# Mutating a minibinder against phosphopantetheine adenylyltransferase

The target is phosphopantetheine adenylyltransferase from Mycoplasmatota.

Target sequence: MRKAIYAGSFDPLHNGHKNVIQKALKIVDELIIVVSQNPDKNNLKNIEERFEHVKKIYQNNSKITVICNKDDLIGNIAKKMNVKLLIRSARNDLDYKVELDIAAGNNQVYPGLETILIIPDYEMIGISSTLIRHKKALEK

Starting binder sequence: SEDERVEYWYRVFLEFARFYKKVAKKRGYEVFVVDNTWYLRYPDGRVETMRAVIREARRQGVASPLEFLPHLYKLLMGV

Predicted complex (target, then binder):
Amino acid sequence: MRKAIYAGSFDPLHNGHKNVIQKALKIVDELIIVVSQNPDKNNLKNIEERFEHVKKIYQNNSKITVICNKDDLIGNIAKKMNVKLLIRSARNDLDYKVELDIAAGNNQVYPGLETILIIPDYEMIGISSTLIRHKKALEK
Amino acid sequence: SEDERVEYWYRVFLEFARFYKKVAKKRGYEVFVVDNTWYLRYPDGRVETMRAVIREARRQGVASPLEFLPHLYKLLMGV
Repeated sequence: MRKAIYAGSFDPLHNGHKNVIQKALKIVDELIIVVSQNPDKNNLKNIEERFEHVKKIYQNNSKITVICNKDDLIGNIAKKMNVKLLIRSARNDLDYKVELDIAAGNNQVYPGLETILIIPDYEMIGISSTLIRHKKALEK
Repeated sequence: SEDERVEYWYRVFLEFARFYKKVAKKRGYEVFVVDNTWYLRYPDGRVETMRAVIREARRQGVASPLEFLPHLYKLLMGV
């Protein structure tokens, strides 16, 4: 039985994330979704709301477990759970370069932890660009 | 540009920032976040943004984010 961790801030969970989750379930038997504290903030106020939102969405899927991560490295969580696969995604060249270094760093935290990069469907790659344009329109 | 390179290294650091926050306290450093920005406080009280710490490390010849991570560890732990 193959398990993987898919971690993110999910702030909020969007269709790009859901697309990656769907693809991951074609590769693994169980997926642990880890709702993490935004690394840019020392603030836990909305992490429980984000966790409950993601949990509700996947509550009827027996292959998915959703957990909350307030303050630990993903590599440590993987080690504690004896999970050797980490799912991440990349949408462009800059993301890919960052993800290669993150994967290497996570492997140092937990030797044997391997990272799979899932590429979202073409129509999902533009989601953050859409959010940027929407945000700018609202600032007028 | 150098700002883009620093931002790339900073994005990698962010994934491991909580580790450095934990270990920094042991030797009078502090690694902390305020308003979406990570900082390093030195034992003498000097405070720099983590981006500034990265920029200085690059000037000193640290060549990659993966070299920066152990570089920062050595600074905080005195090794």

All structures and binding effects described here are computed rather than measured.

## 1. L14V/V34R

Once L14V/V34R is introduced, the design is predicted to bind more tightly. In the binder's first helix, L14 rests against target P39 and D40, while the shorter valine keeps only P39. Binder position 34, on the first strand, has no steady target contact as either valine or arginine. The contacts don't explain the gain, and neither mutation can be credited alone. This variant becomes the template, the design that further mutations are made on.

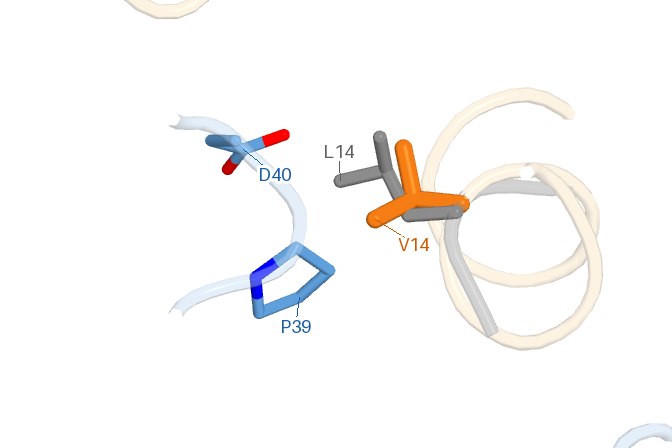
Binder mutation L14V, with the old side chain in gray, the new one in orange, and target P39 and D40 in blue. These views use one predicted model apiece and draw its polar contacts as dashes; the text follows the consensus of the predictions, so the two can differ.

## 2. P65Y

Introduce P65Y and what you get is a steep decline in predicted binding. P65, in the binder's third helix, sits against target D101, and with tyrosine there the binder cannot be placed reliably on the target. A large aromatic ring may not fit where compact proline does. The template keeps P65.

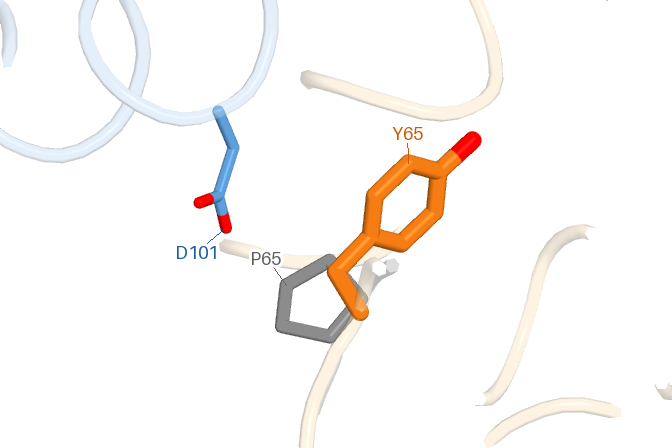
Binder mutation P65Y beside target D101.

## 3. V33E

Here's what V33E does to this binder: it sharply lowers predicted affinity. V33, on the binder's first strand, lies against the target loop at D40, K41 and N42. The variant yields no trustworthy model of the complex, possibly because glutamate brings a longer, negatively charged side chain close to the target's acidic D40. The mutation is dropped.

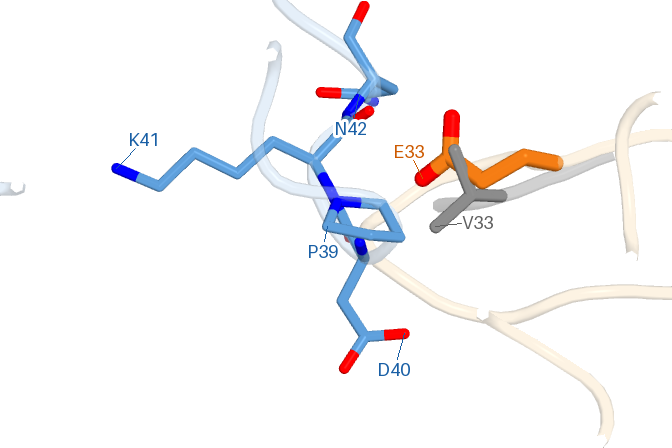
Binder mutation V33E with target P39, D40, K41 and N42.

## 4. W38M

For this binder, W38M is predicted to help binding. On the binder's second strand, tryptophan touches target P39 and hydrogen-bonds to its backbone. Methionine gives up that bond but lies against both P39 and D40, so its flexible chain may follow the target loop better than a rigid ring.

Nearby, binder V14 gains contact with target D40, binder R18 trades packing against target Q37 for D72, and binder K21 loses its hydrogen bond to target N42. W38M joins the template.

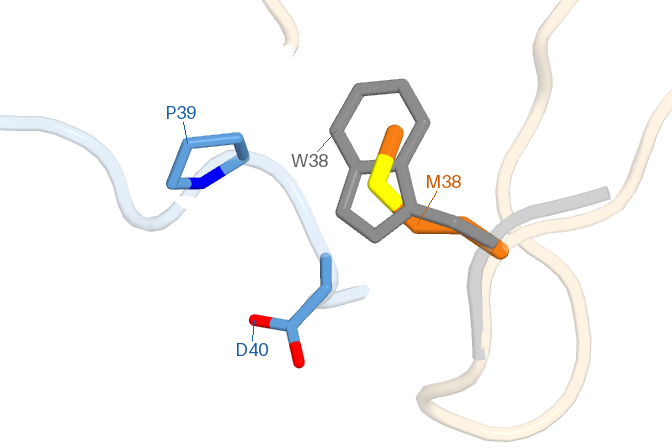
Binder mutation W38M beside target P39 and D40.

## 5. L66Y

With L66Y introduced, the design becomes a weaker binder in the model. L66, in the binder's third helix, leans on target D101, whereas tyrosine only grazes target D101 and Q108. Binder F16 also loses touch with target V109, which suggests that the bulkier ring disturbs the fit along this target helix. The template keeps L66.

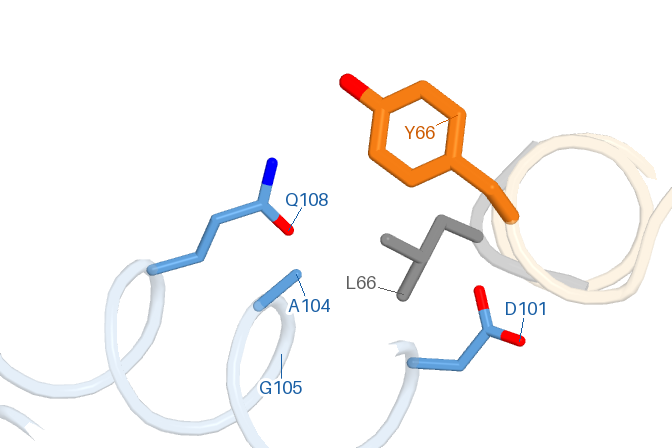
Binder mutation L66Y with target D101, A104, G105 and Q108.

## 6. L66V

Introduce L66V and you get a decline in computed binding. Valine still meets target D101, so the contacts offer no clear explanation. With both a larger and a smaller replacement faring worse, leucine's size and shape may be what suits this spot. Leucine stays.

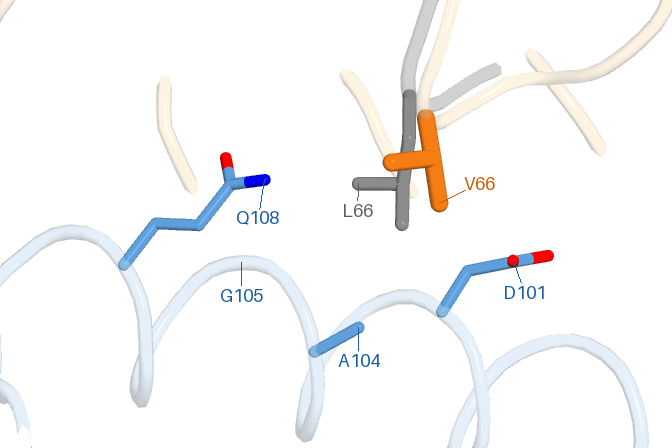
Binder mutation L66V with target D101, A104, G105 and Q108.

## 7. P65R

Here's what P65R does: it greatly lowers expected affinity. Arginine could in principle pair with target D101, which the proline touches, but no dependable bound arrangement emerges. As tyrosine has the same effect, the position probably relies on proline's small size or its constraint on the backbone. The template is unchanged.

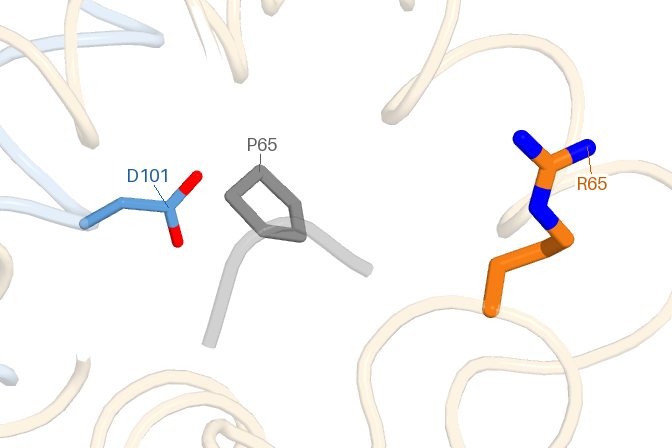
Binder mutation P65R, laid onto the template's pose, beside target D101.

## 8. R18P

R18P helps this binder's predicted binding. In the binder's first helix, R18 hydrogen-bonds to the backbone of target Q37 and contacts P39, D71 and D72. Proline loses the bond, keeps the other contacts and adds target L73. Proline often disrupts helices, but here a compact, nonpolar ring next to that leucine may outweigh the cost. R18P is carried forward.

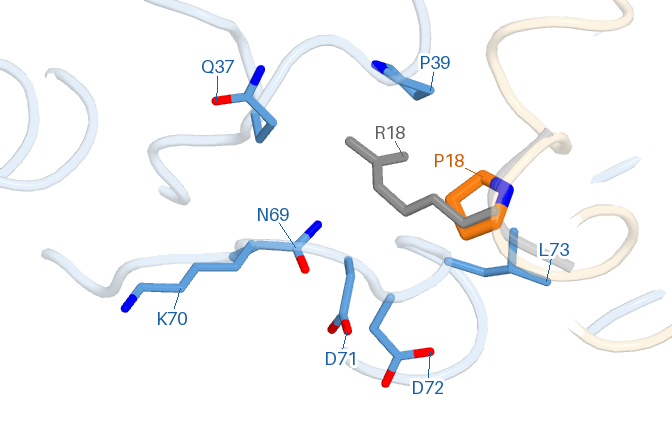
Binder mutation R18P among target residues including Q37, P39, D71, D72 and L73.

## 9. R11Y

Once R11Y is in place, the design is predicted to bind more weakly. R11, in the binder's first helix, forms a salt bridge with target D95 and lies against target V98. Tyrosine holds neither contact, perhaps because its stiff ring cannot follow the path of the arginine chain. The template keeps R11.

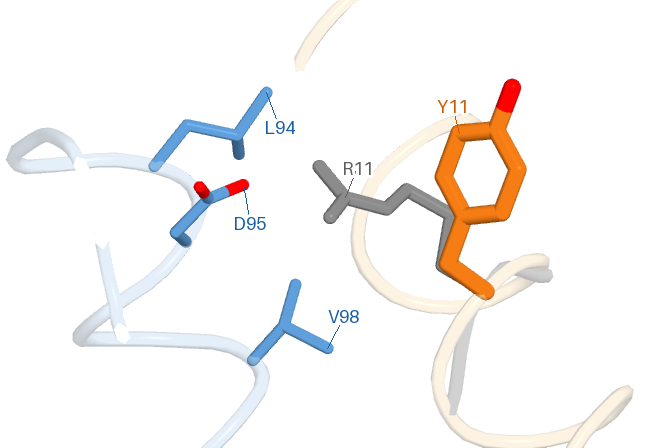
Binder mutation R11Y with target L94, D95 and V98.

## 10. F16L/M38L

Introduce F16L/M38L and the result is a large drop in modelled binding. F16, in the binder's first helix, nestles among target L73, I102, G105, N106 and V109, while binder M38 covers target P39 and D40. The double mutant has no convincing placement on the target. Leucine may underfill the phenylalanine site, fit the loop less well than methionine, or both; this variant cannot separate the effects. Neither mutation is kept.

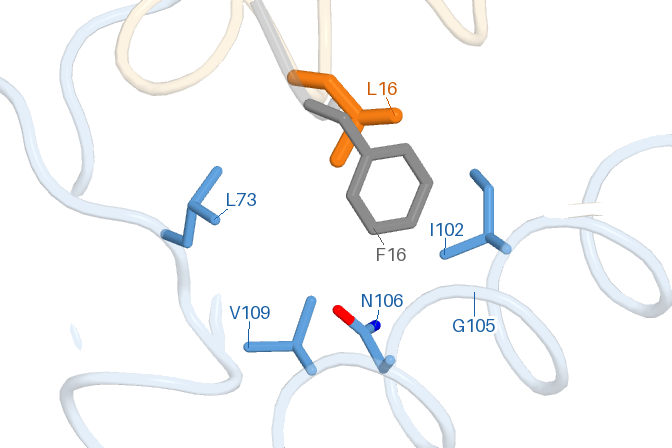
Binder mutation F16L, laid onto the template's pose, with target L73, I102, G105, N106 and V109.

## 11. Y8F

Here's what Y8F does to the binder: it lowers predicted affinity by a wide margin. Y8, in the binder's first helix, lies against target K97, V98 and D101 and hydrogen-bonds to D101. Phenylalanine lacks only the hydroxyl, yet the binder's position becomes uncertain. That points to the hydrogen bond as an important anchor, and Y8 stays.

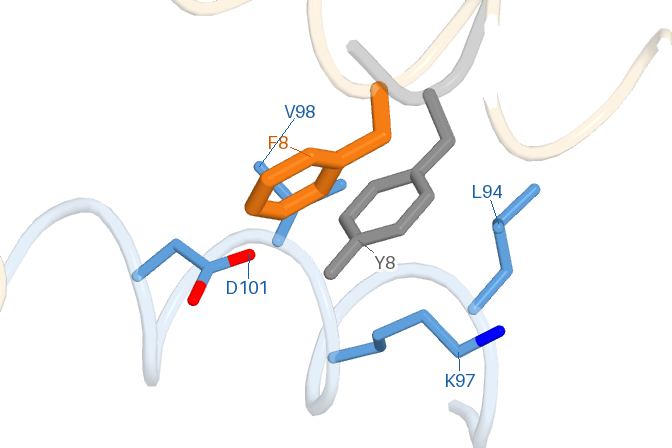
Binder mutation Y8F, laid onto the template's pose, with target L94, K97, V98 and D101.

## 12. V33G

For this binder, V33G is expected to help binding. Valine presses against target D40, K41 and N42, while glycine only brushes those residues and P39. However, the backbones of binder R34 and N36 gain hydrogen bonds to the backbone of target D40, and binder A17 picks up target P39. Some packing is lost: binder V14, F16 and P18 let go of target D40, V109 and P39, respectively.

Removing the side chain plausibly lets the two backbones pair more closely, which would also fit the poor result with the longer glutamate. V33G enters the template.

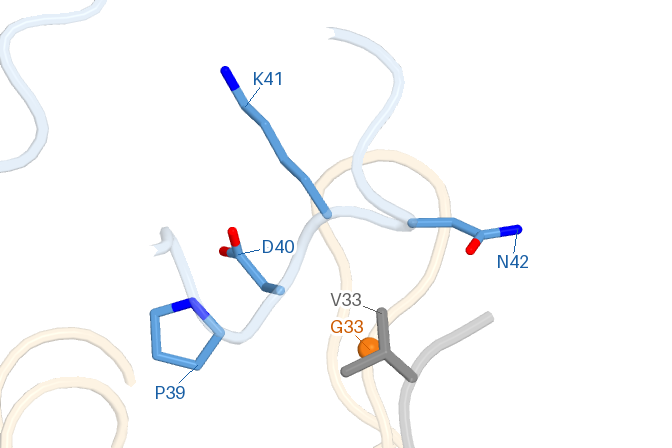
Binder mutation V33G with target P39, D40, K41 and N42.

## 13. R11L

Once R11L is introduced, the design is predicted to bind about as tightly as before. Leucine loses the salt bridge to target D95 but preserves contact with target V98. Since tyrosine loses both and fares worse, covering V98 seems to matter more than pairing the charges. With no clear gain, the template retains R11.

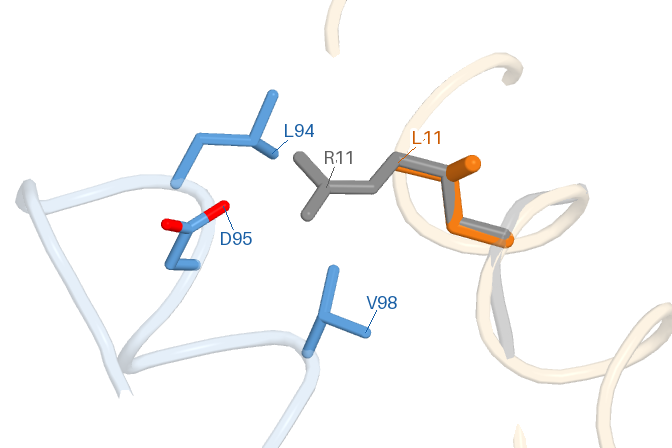
Binder mutation R11L with target L94, D95 and V98.

## 14. Y8R

Introduce Y8R and what you get is a decline in predicted binding. Arginine still reaches target K97 and V98 but, despite its positive charge, no longer engages target D101. Together with Y8F, this supports a role for the tyrosine's hydrogen bond, although the contacts don't show why arginine is the less damaging replacement. The template keeps Y8.

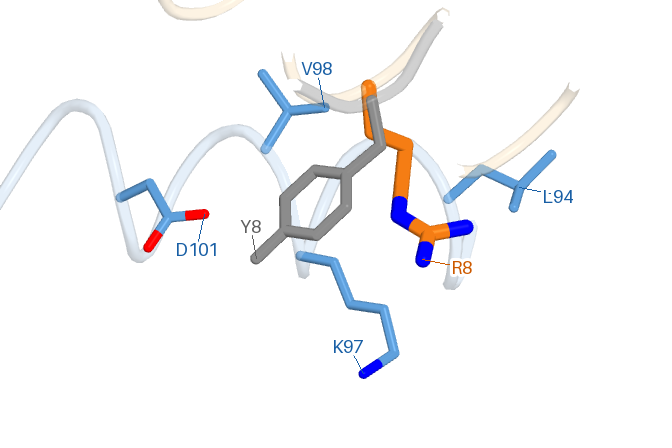
Binder mutation Y8R with target L94, K97, V98 and D101.

## 15. T37R

Here's what T37R does: it leaves computed affinity roughly unchanged. T37, on the binder's second strand, shares a backbone hydrogen bond with target D40, which arginine only skims. Binder K21 meanwhile gains contact with target P39, so the changes may offset each other. The mutation is not carried forward.

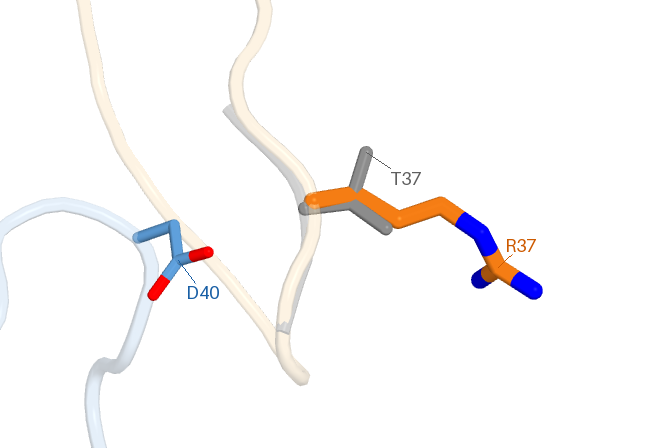
Binder mutation T37R beside target D40.

## 16. F16Y

For this binder, F16Y is predicted to hinder binding. Phenylalanine fits against target L73, I102, G105 and N106. Tyrosine keeps the packing with L73 and G105, and forms hydrogen bonds to the backbones of I102 and N106 and to the N106 side chain. Those bonds apparently do not repay the lost packing and the cost of taking a hydroxyl out of water. F16 stays.

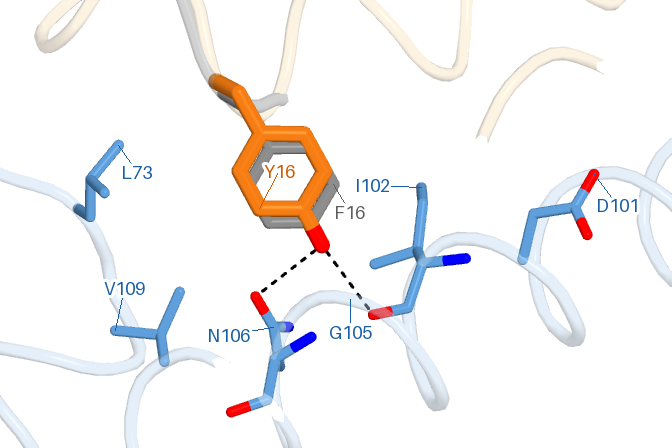
Binder mutation F16Y with target L73, D101, I102, G105, N106 and V109.

## The best design and what the predictions favor

Variant 12 is the best overall. It carries L14V/R18P/V33G/V34R/W38M, has a confidently modelled interface, and is predicted to bind far better than the starting design.

Final binder sequence: SEDERVEYWYRVFVEFAPFYKKVAKKRGYEVFGRDNTMYLRYPDGRVETMRAVIREARRQGVASPLEFLPHLYKLLMGV

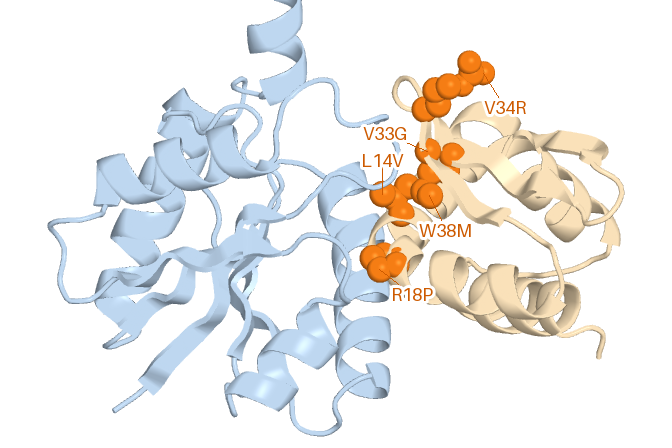
The final complex, with the target in pale blue, the binder in pale orange, and side chains that differ from the start as orange spheres.

Against the target's helical surface, the predictions favor a binder with tyrosine at position 8 to hydrogen-bond to target D101, and phenylalanine at 16 to fill the site around target L73 and I102. Binder position 11 can be arginine or leucine, both of which cover target V98. Compact P65 and medium-sized, nonpolar L66 are preferred in the binder's third helix. Binder E15 forms a salt bridge with target R88, and binder V12 and F19 add packing, though no variant tests these residues.

Along the target's loops, the predictions favor small or flexible binder residues: proline at 18 against target D71 to L73, methionine at 38 over target P39 and D40, and glycine at 33, which appears to make room for backbone pairing with target D40. Binder V14 and R34 are supported only as a pair.

The binder changes predicted to cost most are tyrosine or arginine at 65, glutamate at 33, phenylalanine at 8, and the F16L/M38L combination. The predictions also argue against tyrosine at 11, 16 or 66, valine at 66, and arginine at 8.